# A minibinder against the ribonuclease P protein

The target is the protein component of ribonuclease P from Bacillota: MGQLVSLCKNHEFRRAYAKGKNYVSPVVVAYVIKNRCHSVRVGITTSKKIGNAVERNRARRVIREAFRELSAQVKPGYDVVFVARGRTPFVKSTEVRQHMIQQLKSAGILAGKRNI

The starting design is a 65-residue minibinder: EENIELEQVIIEGLEESEIEKVAAKYKKLVAKRRGKSESQIEPDYKVLYDDDGKPTVYIFLFIYN

In silico complex, binder last:
């Protein structure tokens, strides 16, 4: 799927929050909605509740690292917005990825295991 | 997995000084609607900004078990 495309427009995030399905885990929330771009687009949000700028940047990095290893398996044509939670900056990307796998599978957009 | 649920409220045009009051109002409403005490509700919010850096949309999140 080439480069991850970042969501940056107000309406893109609002559409995901308003019309997308949410999937909650202890370390991250995911919103998923179909797009018309034939690509996977990802947005990551944090809030002041997460912590200071260092902690917010760490949360964003952890989420990005977790999703990077999954992105090739995500069906094209979907926007995914990840919302950091209070624990996000303090857990490893491998733990976040475990929850992301469940979220993306529940959304029906993660490819299954390959045969062979 | 835990039975973690989320309620959201999306508000446009909210003044920064109103954020805490609105969050408190909707936390009470969510708690009542879901049969929870307010202490069981984890409130948070996200702000979306326009190209000029002005806040335009507030997304309130209320997370509970």
């Amino acid at each position: 799927m080439g480069q991850l495309v970042s969501l940056c427009k107000n309406h893109e995030f609002r559409r995901a929050y308003a019309k997308g399905k949410n999937y909650v885990s202890p370390v991250v929330v995911a919103y998923v909605i179909k797009n018309r771009c034939h690509s996977v687009r990802v947005g990551i949000t944090t809030s002041k509740k997460i912590g200071n700028a260092v902690e917010r940047n760490r949360a964003r990095r952890v989420i990005r690292e977790a999703f990077r290893e999954l992105s090739a398996q995500v069906k094209p044509g979907y926007d995914v917005v990840f919302v950091a939670r209070g624990r996000t900056p303090f857990v490893k990307s491998t733990e976040v990825r475990q929850h992301m796998i469940q979220q993306l599978k529940s959304a029906g957009i993660l490819a299954g295991k390959r045969n062979i | 997995e835990e039975n973690i649920e989320l309620e959201q409220v999306i508000i446009e045009g909210l003044e920064e000084s109103e954020i805490e009051k609105v969050a408190a109002k909707y936390k009470k409403l969510v708690a009542k609607r879901r049969g929870k005490s307010e202490s069981q509700i984890e409130p948070d919010y996200k702000v979306l900004y326009d190209d000029d850096g002005k806040p335009t949309v507030y997304i309130f999140l209320f997370i509970y078990n």

The site spans a target helix bearing Asn10, Phe13, Arg14, Tyr17 and Ala18, a sheet surface that includes Val24, Val29, Tyr31 and Val83, and loops carrying Pro26, Ser47, Lys48, Lys49 and Arg85. The binder faces it mainly with three strands.

All structures and outcomes here come from computational prediction and an assessment of the modelled interface, not from measurement. Each candidate carries one or two swaps and is compared with the current lead, the best design so far, from which it is made.

## The second strand and the amino-terminal flank

With proline in place of Leu48 and serine in place of Thr56, the first candidate ranks about level with the starting design, which remains the lead. Binder Leu48, on the second strand, rests against target Phe13 and Arg14, while Thr56, on the third, grazes target Asn10. The candidate cannot be placed reliably on the target, so the tie says little about what these positions tolerate.

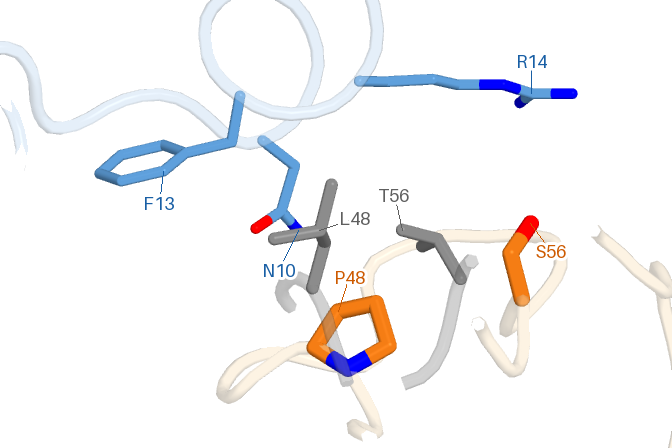
Proline and serine in place of binder Leu48 and Thr56, with old side chains gray, new ones orange, and target Asn10, Phe13 and Arg14 blue. In every panel, a dashed line is a polar contact in that particular model; the discussion ignores those that don't recur across predictions.

Glutamine in place of Glu1 leaves predicted affinity essentially unchanged and is not kept. This terminal binder residue only brushes target Pro26 and His99, so its charge may matter little, though the new binding geometry is uncertain.

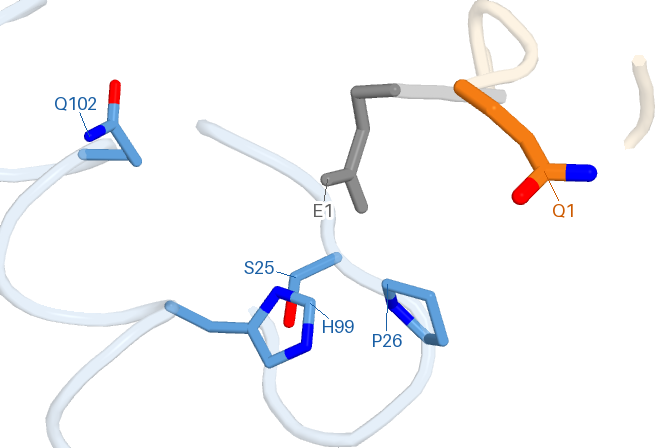
Glutamine in place of binder Glu1, near target Pro26 and His99.

Tryptophan in place of Glu42 gives a poorer predicted binder. The glutamate, on the second strand, forms a salt bridge with target Arg85. No dependable placement emerges for the candidate, but a neutral ring cannot supply that charge pairing, which may explain the decline.

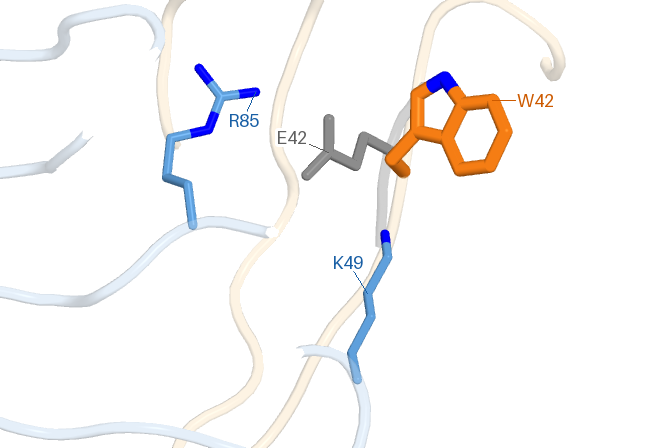
Tryptophan in place of binder Glu42, laid onto the earlier design's pose beside target Lys49 and Arg85.

A candidate with phenylalanine in place of Leu6 and glutamate in place of Asp44 ranks lower. In the lead, first-strand Leu6 lies on target Val24 and Val29, while Asp44 hydrogen-bonds to target Ser47 and leans on Lys49. Either larger replacement might fit badly, but without a trustworthy model neither can be singled out.

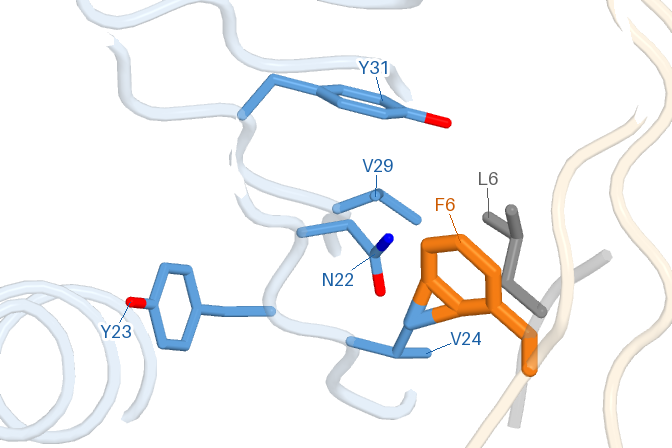
Phenylalanine in place of binder Leu6, near target Val24, Val29 and Tyr31.

With aspartate in place of Glu1 and serine in place of Ile4, predicted affinity decreases. Ile4, in the binder's opening loop, covers target Val24 and Pro26, a nonpolar patch that small, polar serine would probably cover less well. The new contacts are unresolved, however, and the aspartate may contribute.

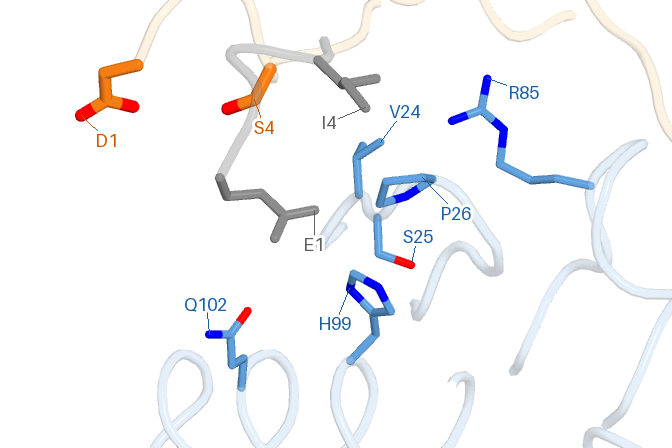
Serine and aspartate in place of binder Ile4 and Glu1, near target Val24, Pro26 and His99.

## The paired second and third strands

Isoleucine in place of Leu48, together with asparagine in place of Ile63, is predicted to bind worse. The original side chains make nonpolar contacts, Leu48 with target Phe13 and Arg14, and third-strand Ile63 with target Arg85. Altered branching or added polarity could be responsible, but the complex is too uncertain to tell.

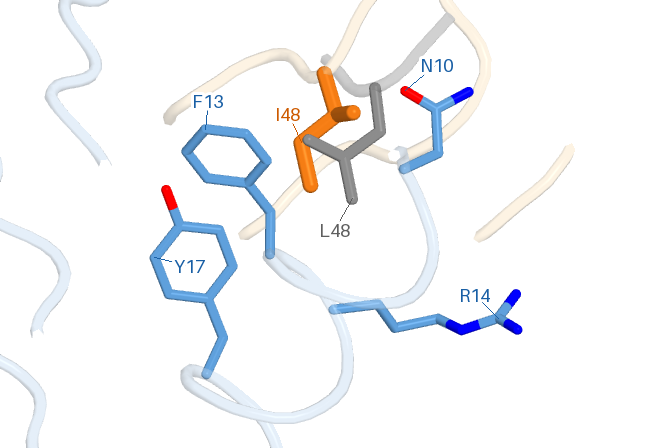
Isoleucine in place of binder Leu48, beside target Phe13, Arg14 and Tyr17.

Glutamine in place of Glu42 and lysine in place of Leu61 make a poorer predicted binder. The first swap removes the charge that pairs with target Arg85, as tryptophan does. The second puts a positive charge where leucine skims target Tyr31 and Val83. No reliable structure separates these effects, and the starting design stays the lead.

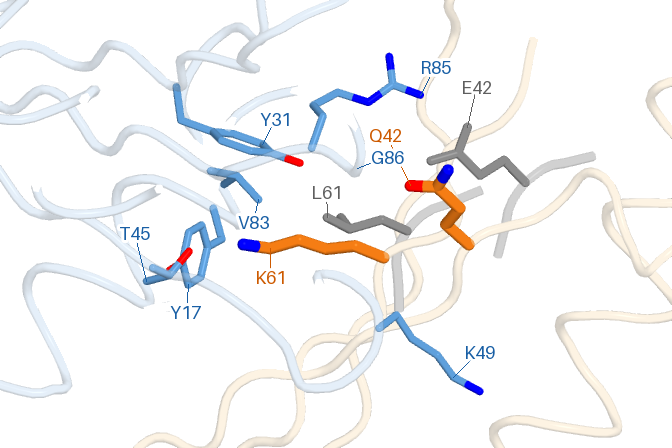
Glutamine and lysine in place of binder Glu42 and Leu61, with target Tyr31, Val83 and Arg85.

Valine in place of Lys46 is predicted to bind far better, and this candidate becomes the current lead. The lysine, midway along the second strand, contacts target Thr46, Ser47 and Val83 and hydrogen-bonds to Ser47. Valine sits against target Thr45 and Ser47, while neighboring binder Tyr45 gains packing and a backbone-to-backbone hydrogen bond with target Lys48. A compact, uncharged, strand-favoring residue plausibly lets the backbone settle against this basic loop. The gain comes despite losses elsewhere, including the contacts of binder Leu48 and Val57 with target Arg14.

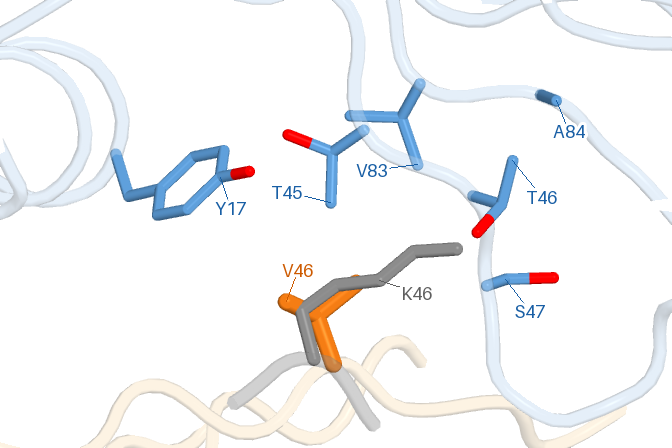
Valine in place of binder Lys46, among target Thr45, Thr46, Ser47 and Val83.

Aspartate in place of Tyr58 ranks about the same, so the tyrosine stays. Both residues touch target Tyr17 from the third strand, suggesting that this contact does not need an aromatic ring.

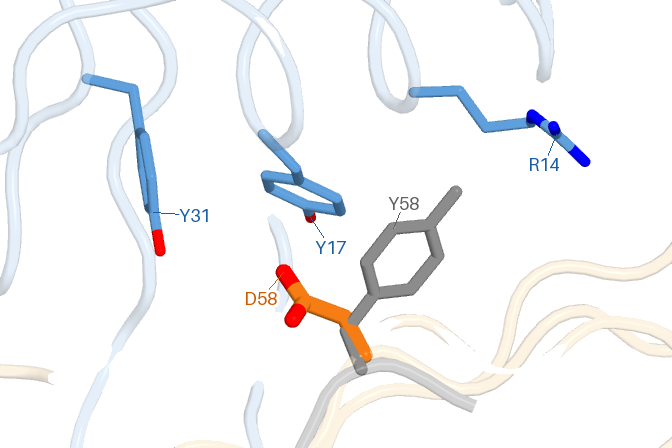
Aspartate in place of binder Tyr58, near target Arg14, Tyr17 and Tyr31.

## The target's sheet and lysine loop

With methionine in place of Leu6 and glutamate in place of Leu29, predicted affinity increases, and both swaps are carried forward. In the lead, Leu6 meets target Asn22 and Val24. The longer, flexible methionine also reaches Val29, whereas binder position 29, on the helix, has no lasting target contact before or after. Binder Asp44 gains a hydrogen bond to the backbone of target Lys48, although Glu16 loses its salt bridge to that lysine. Fuller coverage of the sheet is a reasonable explanation, but neither swap is tested alone.

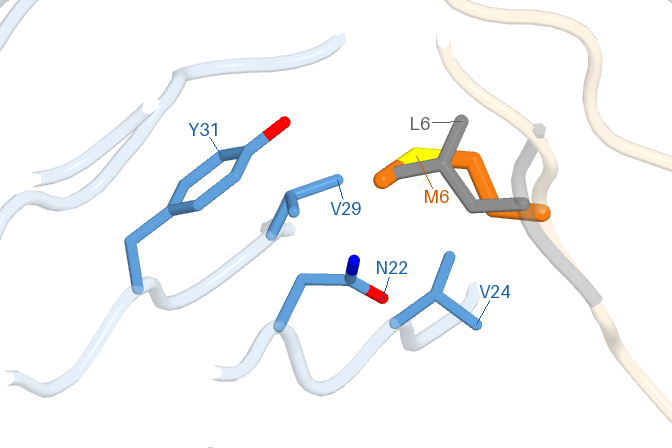
Methionine in place of binder Leu6, with target Asn22, Val24 and Val29.

Alanine in place of Pro43 yields a better predicted binder and the new lead. Either residue makes only glancing contact with target Lys49, so the contacts do not explain the gain. One possibility is that the second strand takes its shape more easily without proline's ring.

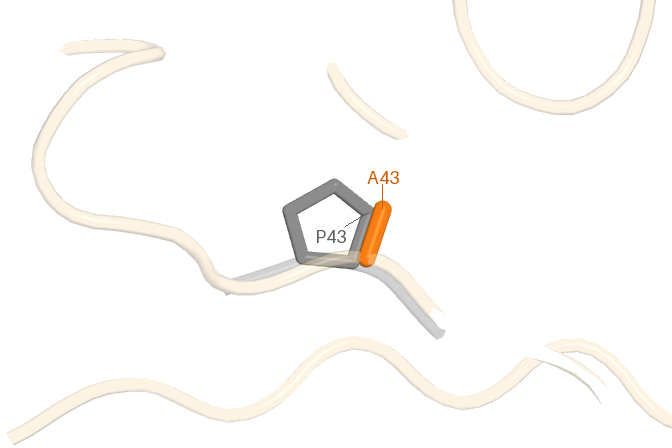
Alanine in place of binder Pro43, with no target residue close enough to draw.

Histidine in place of Val46 ranks far lower. In the current lead, valine nestles against target Tyr17 and Ser47. Histidine hydrogen-bonds to Tyr17 and contacts Thr45, but binder Ile10 loses its hold on target Tyr17 and Ala18, and Asp44 its hydrogen bond to the backbone of target Lys49. Taken with lysine, this suggests that a larger polar side chain here disturbs its surroundings more than its own hydrogen bond repays.

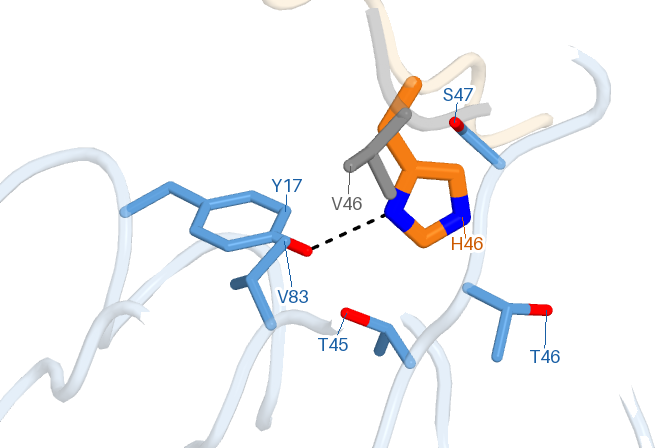
Histidine in place of binder Val46, among target Tyr17, Thr45 and Ser47.

Arginine in place of Lys28 makes no appreciable difference to predicted affinity and is not adopted. Both are positive residues on the binder's helix, and neither steadily engages the target.

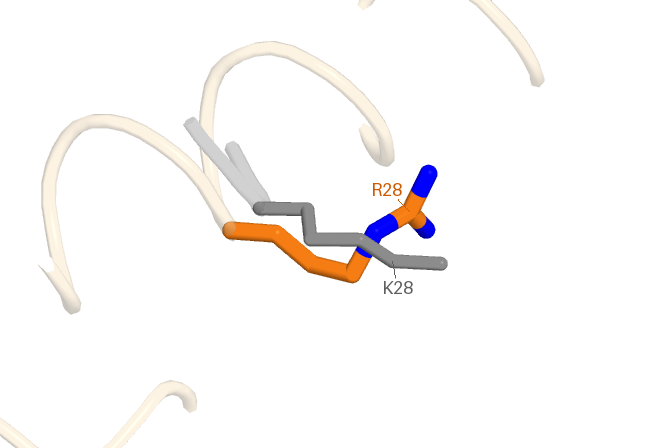
Arginine in place of binder Lys28, with no target residue near enough to show.

## The target's helix and nearby Tyr31

The candidate with serine in place of Glu1 and aspartate in place of Val57 ranks higher and takes over as lead. Position 1 has no persistent target contact in either form. On the third strand, valine's packing against target Arg14 gives way to a salt bridge from aspartate, and adjacent Thr56 gains a hydrogen bond to target Asn10. Charge pairing is the likelier cause, although the swaps are not separated.

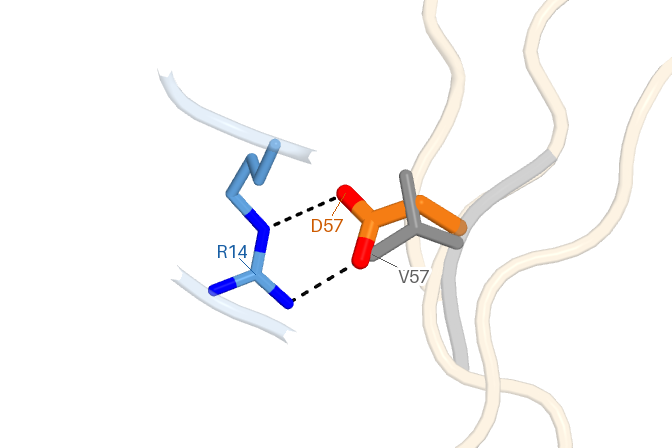
Aspartate in place of binder Val57, beside target Arg14.

Glycine in place of Gln8 is predicted to bind worse. From the first strand, glutamine hydrogen-bonds to target Tyr31 and to the backbone of target Tyr17. Glycine scarcely reaches Tyr31, and the missing bonds probably account for the decline, perhaps along with a looser strand.

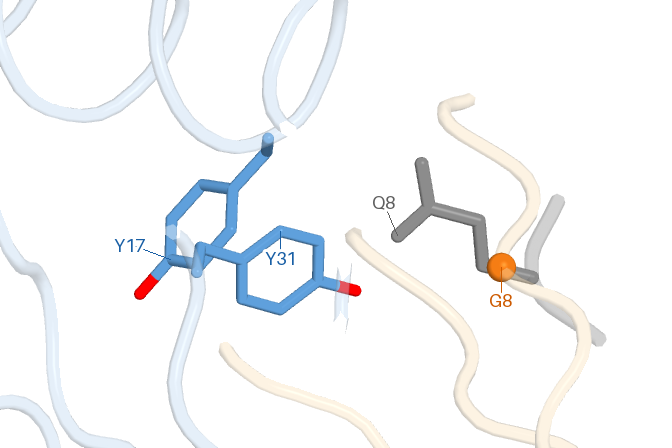
Glycine in place of binder Gln8, with target Tyr17 and Tyr31.

With arginine in place of Glu2 and proline in place of Leu61, predicted affinity decreases. Binder Glu2 lightly touches target Pro26, as Leu61 does target Tyr31 and Val83, and neither replacement holds a steady contact. Such faint losses explain little. Proline may distort the third strand, but the charge reversal could also matter.

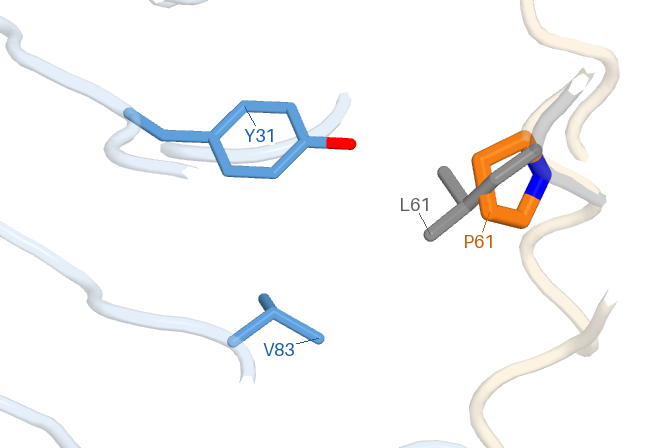
Proline in place of binder Leu61, near target Tyr31 and Val83.

Leucine in place of Ile59 is an about equally good predicted binder, and the lead is unchanged. This third-strand position keeps its contact with target Tyr17 and adds Tyr31. Losses elsewhere may offset the addition, among them hydrogen bonds from binder Tyr49 to target Lys48 and from binder Thr56 to target Asn10.

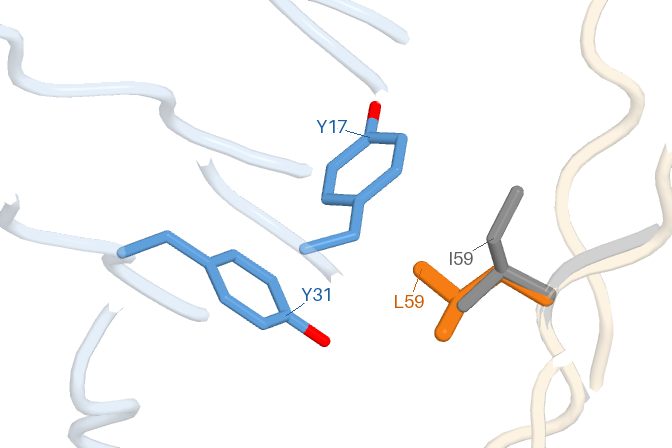
Leucine in place of binder Ile59, with target Tyr17 and Tyr31.

Aspartate in place of Leu48 ranks lower. Leucine lies across target Phe13, Arg14 and Tyr17, whereas aspartate merely grazes Asn10 and Arg14 and forms no salt bridge. Binder Thr56 also loses its bond to target Asn10. This partly aromatic patch seems to prefer nonpolar cover, which proline in the earlier, uncertain tie may partly supply.

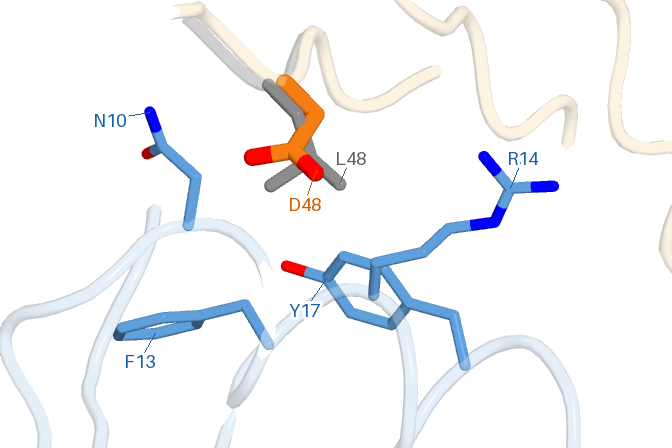
Aspartate in place of binder Leu48, near target Asn10, Phe13, Arg14 and Tyr17.

## The whole interface

The best design carries Ser1, Met6, Glu29, Ala43, Val46 and Asp57. It is predicted to bind far better than the starting design, and its interface is modelled with confidence.

Its sequence is: SENIEMEQVIIEGLEESEIEKVAAKYKKEVAKRRGKSESQIEADYVVLYDDDGKPTDYIFLFIYN

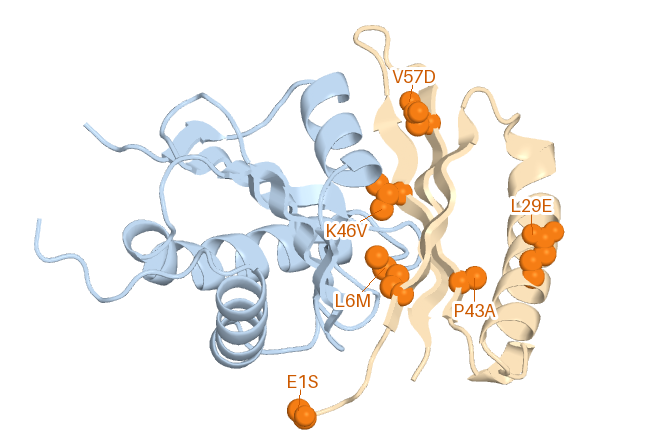
The final complex, with the target pale blue, the binder pale orange and side chains that differ from the start as orange spheres.

The predictions favor a binder strand running closely along target Ser47, Lys48 and Lys49, held by hydrogen bonds from Asp44 and the backbone of Tyr45. The clearest preference is for compact, nonpolar valine at binder position 46, and alanine is favored over proline at 43.

Around this strand, the modelled binder uses aliphatic side chains for cover: Ile4 and Met6 over the target's Val24 patch, and Ile10, Leu48 and Ile59 around target Tyr17. Its polar groups have specific partners, with Gln8 bridging target Tyr31 and the Tyr17 backbone, and acids at 42 and 57 pairing with target Arg85 and Arg14. Support for Ile4, Met6 and Asp57 comes only from paired swaps and their contacts.

The predictions argue against large polar residues at binder position 46, removal of the side chain at 8 or the acid at 42, and, less certainly, lysine or proline at 61. Although the site is basic, they favor an acid where it can form a salt bridge or hydrogen bond, and disfavor one at position 48, where leucine covers the target's aromatic rings.